Scientist: This site on the Metallosphaera hydrogenase maturation protease mixes greasy helical side chains with acidic and basic ones. How does a nanobody cover the former without stranding the latter away from water?

The target sequence is: MRLIGVGNELHGDEGGRIVEDFGGLFIGPNLDAMDELMRDEDEVIVVDSAKSVRFLVLGLEEIYPGVLSYSELEEYLMRARMRGVKAKVTIVAFSRGHEGEARCFLTCLLSRRST

The starting nanobody is: QVQLVESGGGSVQPGGSLRLSCVVSGYTSGVAFVGWFRQVPGKGLEWVSGINLRRNTAYYADSVKGRFTISQDNAKNTVYLQMNSLKPEDTAMYYCAAVVSSGGTGDVEAYWGKGTQVTVSS

Co-folded model of the target and the binder:
């Protein structure tokens, strides 16, 4: 499982940096790196902060125009969906004030707890 | 492999205090983050607090800010949760979890303890 954070540090959009607290990789706005990071993995979690979304969890098959407010990340993910990437991609998007929900979800998703 | 053992749970009256311990063993040098979670039967898992071990930076859920303090003792491979001003709403099974990072590519893995019960009642 690979944990990737995205965001634009120059505009204070650093919410995706929470992945570093979990040993994940923050790539900032560098979506060009994403193809290589997804190529050899079974599961990839992409974490983004946003102003227009409270807290949202999507699979790659659920990315349609406008879901992530026509962001560069949305555009990238739509192209990735059309290519049919092998990895299971989960997108976690959240706004300021929802970091706690994001941390809980990430830890639960990373969990190996069996029922 | 990483193993986690919680201790320090018990019963207290409202306004009381408890200190939970999470002892981490095995491959401890790769542990990047330790978190505390709680669960009431029939409810979802709730994040309580976490600590970035390298930066020694603590994080708290709003419901526990000002009452709970997370800390670490690297010499003992132990993370503590000091719980003060306890309320009946804090009654739950408390779990610690560790996130292990294996490199600079963002690969991570989480391990969980078996939990320790905290009960706050008159």
């Amino acid at each position: 499982m690979r944990l990737i954070g995205v965001g634009n540090e120059l505009h204070g959009d650093e919410g995706g940096r929470i992945v570093e607290d979990f040993g994940g990789l923050f790539i900032g706005p560098n979506l060009d790196a994403m193809d290589e990071l997804m190529r050899d993995e079974d599961e990839v979690i992409v974490v983004d902060s946003a102003k227009s979304v409270r807290f949202l969890v999507l699979g790659l098959e659920e990315i349609y125009p406008g879901v992530l407010s026509y962001s560069e990340l949305e555009e990238y993910l739509m192209r990735a969906r059309m290519r049919g990437v092998k990895a299971k991609v989960t997108i976690v998007a959240f706004s300021r004030g929802h970091e706690g929900e994001a941390r809980c979800f990430l830890t639960c998703l990373l969990s190996r707890r069996s029922t | 492999q990483v193993q986690l053992v919680e201790s320090g749970g018990g019963s207290v009256q409202p306004g009381g205090s408890l200190r939970l311990s999470c002892v981490v063993s095995g491959y401890t040098s790769g542990v990047a983050f330790v978190g505390w979670f709680r669960q009431v039967p029939g409810k979802g898992l709730e994040w309580v607090s976490g600590i970035n071990l390298r930066r020694n930076t603590a994080y708290y859920a709003d419901s526990v800010k000002g009452r709970f303090t997370i800390s670490q003792d690297n010499a003992k491979n132990t993370v503590y949760l000091q719980m003060n001003s306890l309320k009946p709403e804090d009654t739950a099974m408390y779990y610690c979890a560790a996130v292990v990072s294996s490199g600079g590519t963002g690969d991570v893995e989480a391990y969980w303890g078996k939990g320790t019960q905290v009960t706050v009642s008159s």

Colleague: We can follow that mutant by mutant, comparing each with the working design, the best so far. All structures and effects here come from computation, not experiment. Substitutions are always in the binder, and numbering runs sequentially along each chain, not by an antibody scheme.

Scientist: Take A110F, in CDR3, where alanine rests against target L110 and S111. I need a binder at least as good as the working design. Does this clear that bar?

Colleague: No, it is predicted to fall short. No reliable binding arrangement emerges, so I can only infer that the ring is too bulky there.

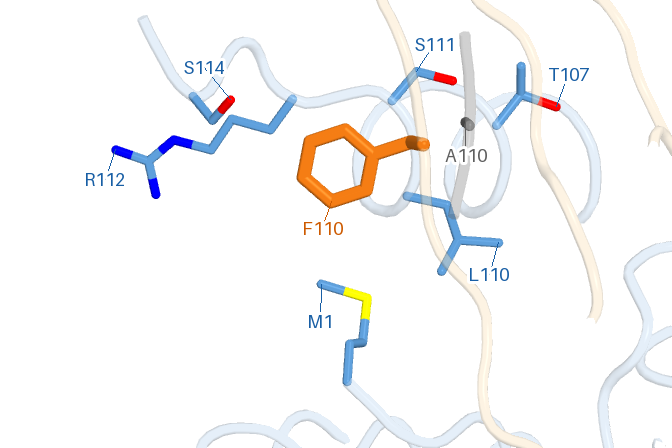
A110F near target L110 and S111, with the old side chain gray, the new one orange and target residues blue. Here and below, any dashes link polar atoms that lie close in one sampled model; the description keeps to bonds found in a majority of the models.

Scientist: Next come R55V, T105S, D107S and V108F. In CDR2, R55 grazes target E20. In CDR3, T105 hydrogen-bonds to target R2, D107 forms a salt bridge with it, and V108 pairs backbones with target M1 while touching L3, G23 and L110. How does binding change?

Colleague: Predicted binding erodes, and the placement becomes uncertain. Losing the salt bridge or crowding the valine's space could be responsible, but neither is isolated.

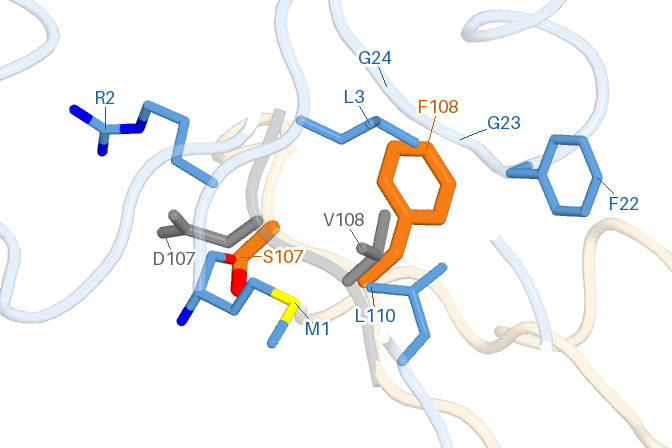
V108F and D107S, laid onto the earlier design's pose, near target M1, R2, L3 and L110.

Scientist: What is the impact of T105D alone, replacing the threonine that hydrogen-bonds to target R2?

Colleague: Computed binding strength is essentially unaffected, so T105 stays. Aspartate keeps the backbone hydrogen bond, lies against target R2 and forms a salt bridge with it. The cost of taking water from the charges may cancel their attraction.

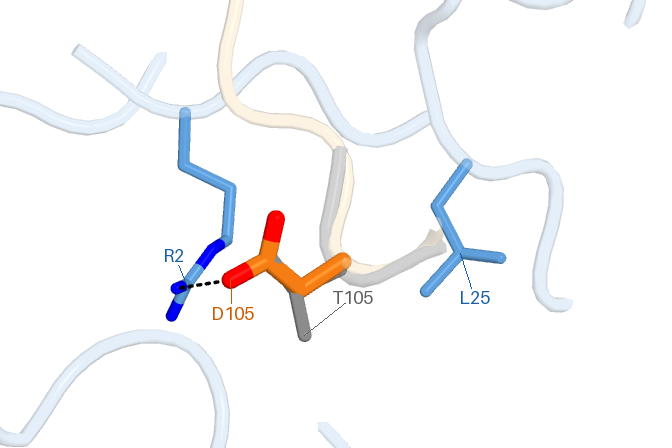
T105D with target R2 and L25.

Scientist: A97T changes an alanine at the base of CDR3 that only brushes target T107. Is that at least as good as the working design?

Colleague: Yes, it roughly matches it in the prediction, though a tie is not carried forward. Threonine just reaches target S111, probably too lightly to matter.

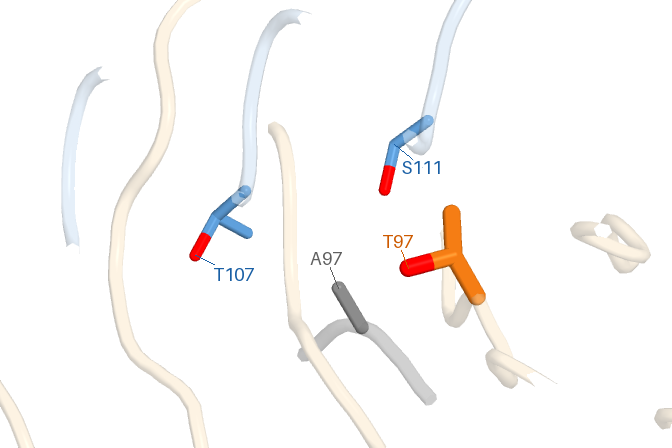
A97T with target T107 and S111.

Scientist: Consider F33Y, L53V and V99I. F33, in CDR1, lies against target D21 and F22. L53, in CDR2, has no consistent partner, and V99, in CDR3, meets target F22 and L110. What happens to binding?

Colleague: Predicted binding gets a large boost, and this becomes the working design. Y33 keeps the same neighbors, V53 stays unengaged, and I99 additionally reaches target T107. Binder L45 picks up target C104, while binder T105 loses a hydrogen bond to target R2 and binder W112 leaves target R113. Isoleucine may fill the hydrophobic patch better, and tyrosine may suit its polar edge, but the credit cannot be divided.

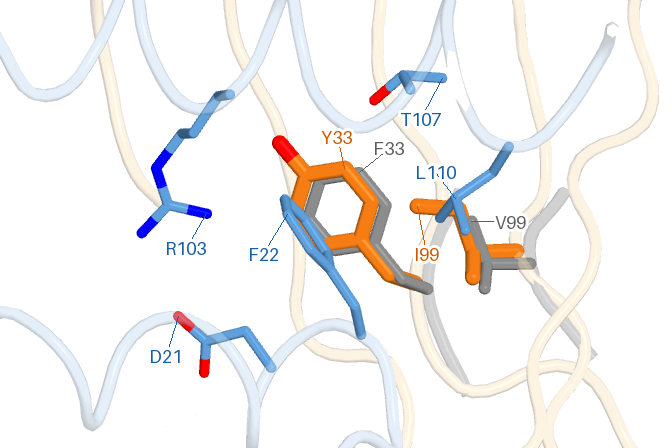
F33Y and V99I with target D21, F22, R103, T107 and L110.

Scientist: Now N52Q, R54Y, I99L and G106E. In CDR2, N52 hydrogen-bonds to target D21 and R54 has no lasting contact. I99 touches target F22, T107 and L110, and G106, in CDR3, pairs backbones with target L3. What is the impact?

Colleague: Modelled binding strength decreases sharply, with no dependable pose. The longer glutamine might misplace its amide, or leucine might fit the patch poorly, but any of the four could contribute.

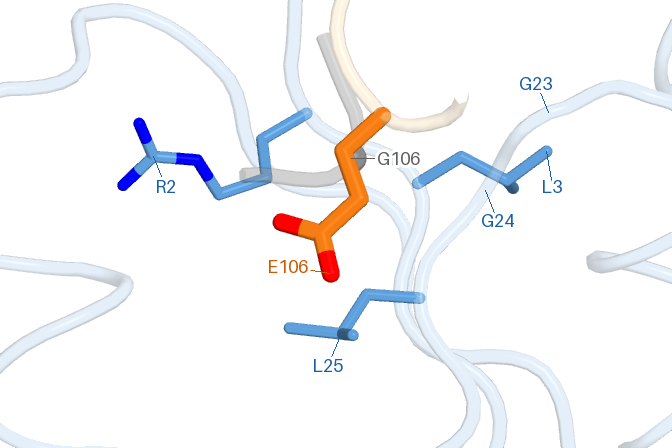
G106E, laid onto the earlier design's pose, near target R2, L3 and G24.

Scientist: Y33K replaces only the ring lying against target D21 and F22. Does it meet the working design's standard?

Colleague: No, it is predicted to fall far short, and the complex is poorly defined. Lysine could in principle pair with target D21, but its flexible chain probably cannot replace a broad aromatic surface.

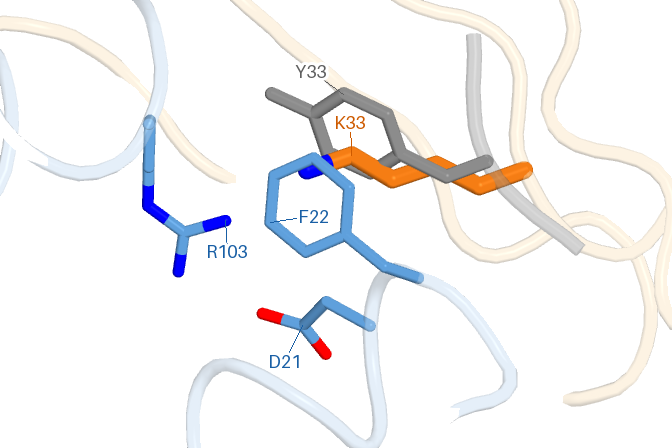
Y33K with target D21, F22 and R103.

Scientist: Return to A110F, now in the present working design, where alanine still touches target L110 and S111. How does it change binding?

Colleague: It erodes predicted binding again. The ring keeps both neighbors, but in the binder's framework F37 and L45 lose target C104, and W47 loses target G100. The extra bulk seems to lever the framework away from that helix.

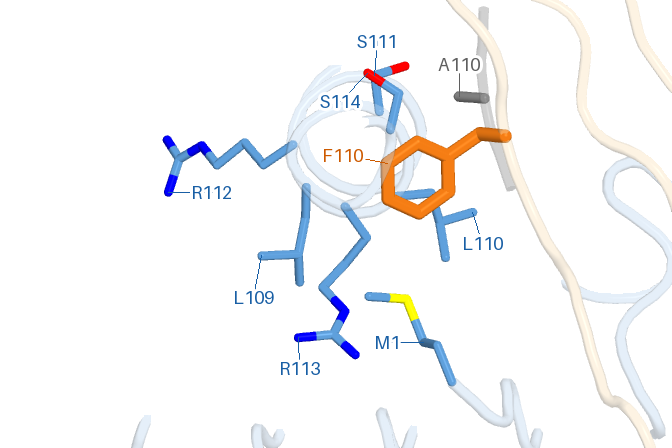
A110F with target L110, S111 and their neighbors.

Scientist: What is the impact of A32I, S101V, D107S and A110Y? A32, in CDR1, skims target D21, F22 and G23. S101, in CDR3, hydrogen-bonds to the backbone of target G23, D107 pairs with target R2, and A110 meets target L110 and S111.

Colleague: Expected binding strength drops greatly, leaving no trustworthy contacts to read. Another ring at binder position 110 is a reasonable suspect given A110F, although two polar interactions are also put at risk.

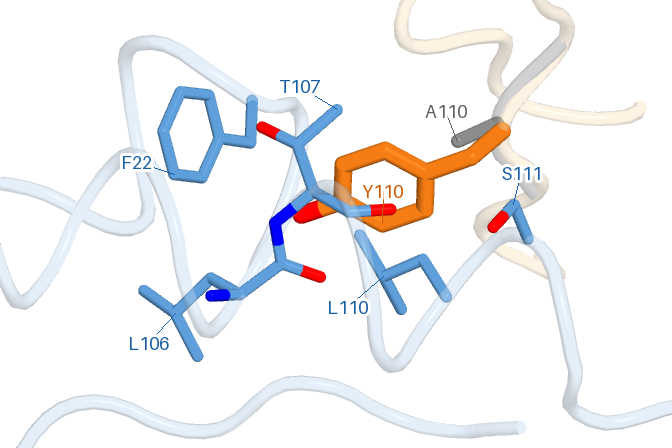
A110Y, laid onto the earlier design's pose, near target T107, L110 and S111.

Scientist: Try Y33R, Y59E and G106L. Y33 covers target D21 and F22. Y59, in CDR2, hydrogen-bonds to target D21 and leans on both it and R103. G106 has its backbone bond to target L3. Does this mutant clear the bar?

Colleague: No, the prediction puts it below the working design. R33 forms a salt bridge with target D21 and E59 with target R103, but E59 also sits near target D21 and E99, both acidic. L106 trades the backbone bond for contact with target R2 and G24. Binder N52 loses its bond to target D21, and binder W47 and I99 lose some packing. Repulsion and lost contacts may outweigh the new charge pairs.

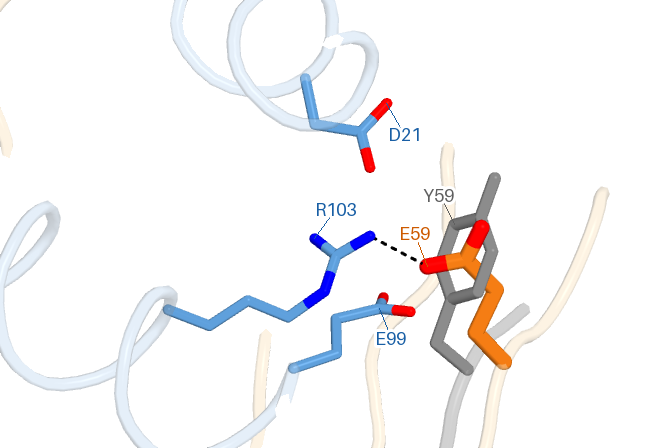
Y59E with target D21, E99 and R103.

Scientist: How do Y33L, S101T and G104N change binding? Y33 rests on target D21 and F22, S101 bonds to target G23, and G104, in CDR3, scarcely reaches target L25.

Colleague: They erode computed binding severely, and no convincing pose remains. That fits a preference for an aromatic ring at binder position 33, though the other two substitutions cloud the inference.

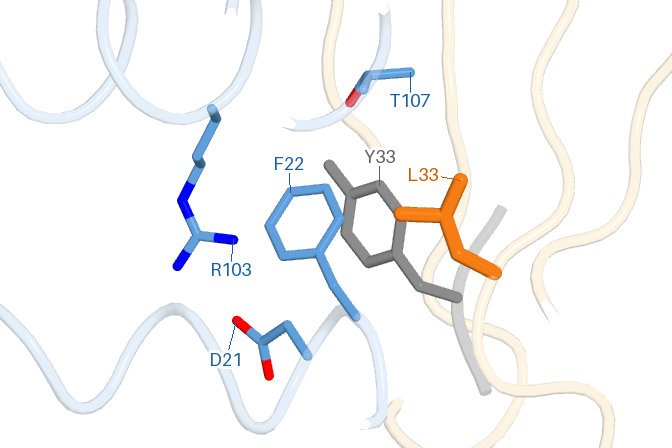
Y33L with target D21, F22, R103 and T107.

Scientist: What is the impact of G106L by itself, replacing the glycine whose backbone bonds to target L3?

Colleague: Predicted binding strength increases greatly, making this the working design. Leucine gives up that bond and lies against target R2. Binder Y33 gains a hydrogen bond to target R103, binder R55 a salt bridge with target E20, and binder A110 contact with target T107. Meanwhile binder S101 leaves target G23, and binder W47 leaves target C104. Replacing flexible glycine may reshape the loop and reseat the nanobody. It also suggests that Y33R, Y59E or both masked this benefit earlier.

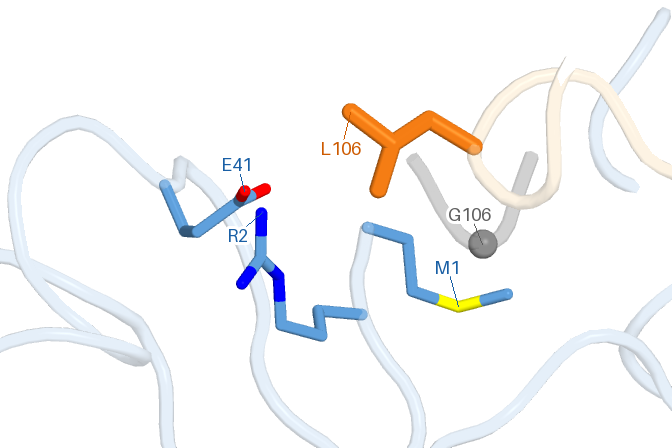
G106L, with the old binder laid onto the new pose, near target M1, R2 and E41.

Scientist: Next are I99T, E109R and A110Q, all in CDR3. I99 contacts target F22 and L110, and E109 touches target S114. A110 nestles against target T107, L110 and S111, with a backbone bond to L110. Does this hold level with the working design?

Colleague: No, it is expected to fall well short, with no reliable placement. Threonine offers less hydrophobic surface, glutamine may crowd the alanine's niche, and arginine reverses a charge. Their effects cannot be separated.

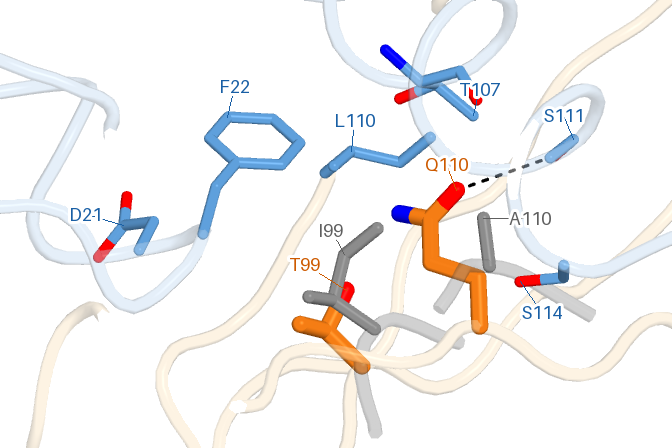
A110Q and I99T with target F22, T107, L110 and S111.

Scientist: Briefly, what do R55L, T105S and E109D do? R55 forms salt bridges with target E20 and D21, T105 now grazes target G23, and E109 meets target S114.

Colleague: They leave predicted binding about as it is, so none is kept. L55 has no steady partner, S105 and D109 retain the old neighbors, and binder A110 loses its backbone bond. The arginine's salt bridges appear dispensable, perhaps because water competes for those charges.

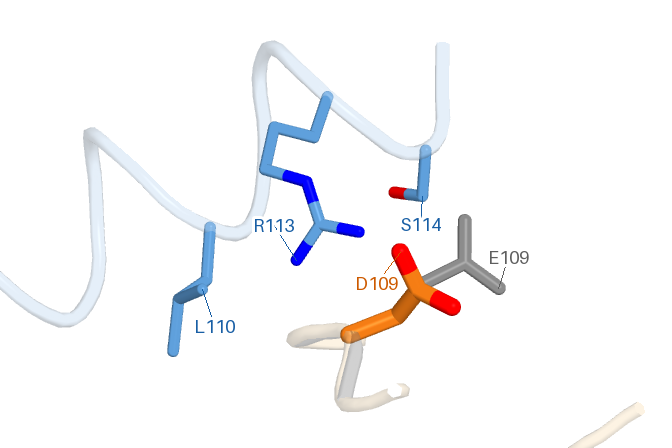
E109D with target L110, R113 and S114.

Scientist: And the impact of N52T, Y59W, T105E and E109S? N52 and Y59 both hydrogen-bond to target D21, with Y59 also against target R103. T105 brushes target G23, and E109 touches target S114.

Colleague: Computed binding strength decreases steeply, and the pose is unresolved. Disturbing two partners of target D21 is a plausible cause, since threonine has less reach than asparagine and tryptophan lacks tyrosine's hydroxyl.

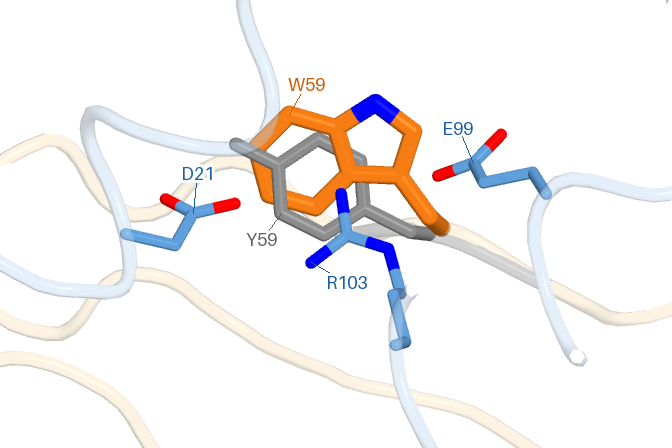
Y59W, laid onto the earlier design's pose, near target D21, E99 and R103.

Scientist: Take A32H, Y33I, Y59L and V108I. A32 grazes target D21. Y33 covers target D21 and F22 and bonds to target R103, Y59 bonds to target D21, and V108 touches target L110. Does this reach the bar?

Colleague: No, it is predicted to miss by a wide margin, without a credible arrangement. Removing both tyrosines sacrifices their rings and hydroxyls, which probably hurts, although the other substitutions may too.

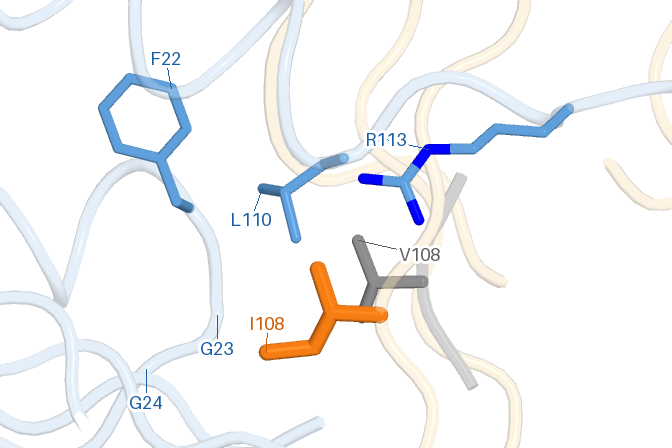
V108I with target F22, G23 and L110.

Scientist: How do N56D, S101A, D107R and V108P change binding? N56, in CDR2, has no consistent target contact, and by now neither does S101 or D107. V108 rests on target L110.

Colleague: They boost predicted binding, and all four are kept. D56 remains unengaged, A101 brushes target G23, R107 lies against target M1, and P108 touches target F22 as well as L110. Binder Y33 loses target F22, and binder L106 loses target R2. Proline may stiffen the loop while covering the hydrophobic patch, but no mutant isolates it.

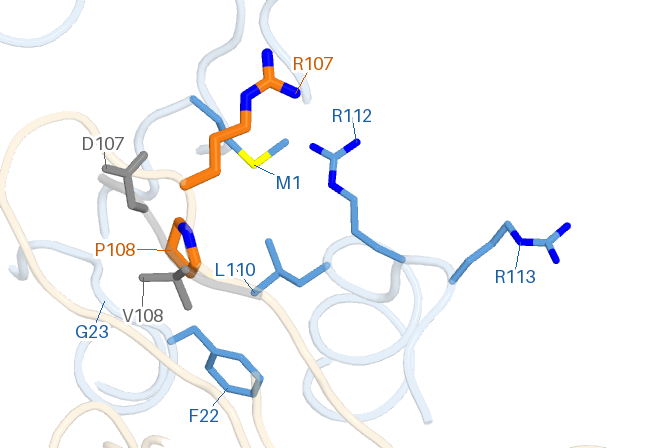
V108P and D107R with target M1, F22, G23 and L110.

Scientist: Which design comes out best overall?

Colleague: That one, which is predicted to bind far better than the start and has a confidently modelled interface. It carries F33Y, L53V, N56D, V99I, S101A, G106L, D107R and V108P.

Its sequence is: QVQLVESGGGSVQPGGSLRLSCVVSGYTSGVAYVGWFRQVPGKGLEWVSGINVRRDTAYYADSVKGRFTISQDNAKNTVYLQMNSLKPEDTAMYYCAAIVASGGTLRPEAYWGKGTQVTVSS

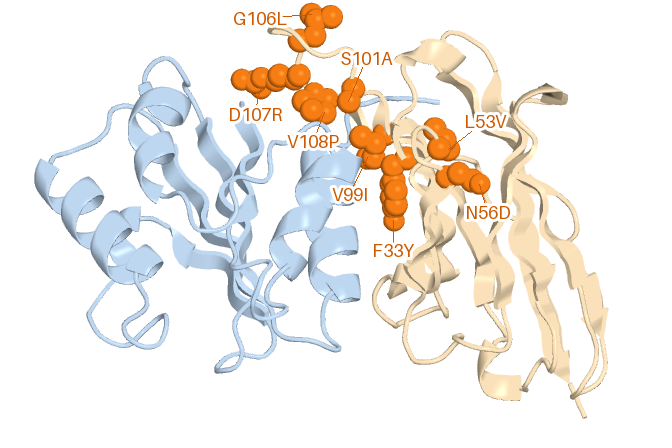
The whole final complex, with the target pale blue, the binder pale orange and side chains that differ from the start as orange spheres.

Scientist: So what does this target want from a binder?

Colleague: The predictions favor neutral hydrogen-bonding side chains around target D21 and R103: tyrosines at binder positions 33 and 59, and asparagine at 52. Over target F22 and L110 they favor compact hydrophobic residues, here binder I99 and P108. Binder F37, L45, W47 and W112 supply a nonpolar framework face along the target helix bearing C104 and T107, although they are never varied. Small alanine suits binder position 110, and leucine beats glycine at 106, apparently through its effect on the loop.

They argue against a bulky ring at binder position 110, losing the aromatic ring at 33 and, less certainly, placing an acid at 59 beside target D21 and E99. A new salt bridge is not by itself a reason to expect stronger binding, and it appears a poor trade for close packing and well-placed hydrogen bonds.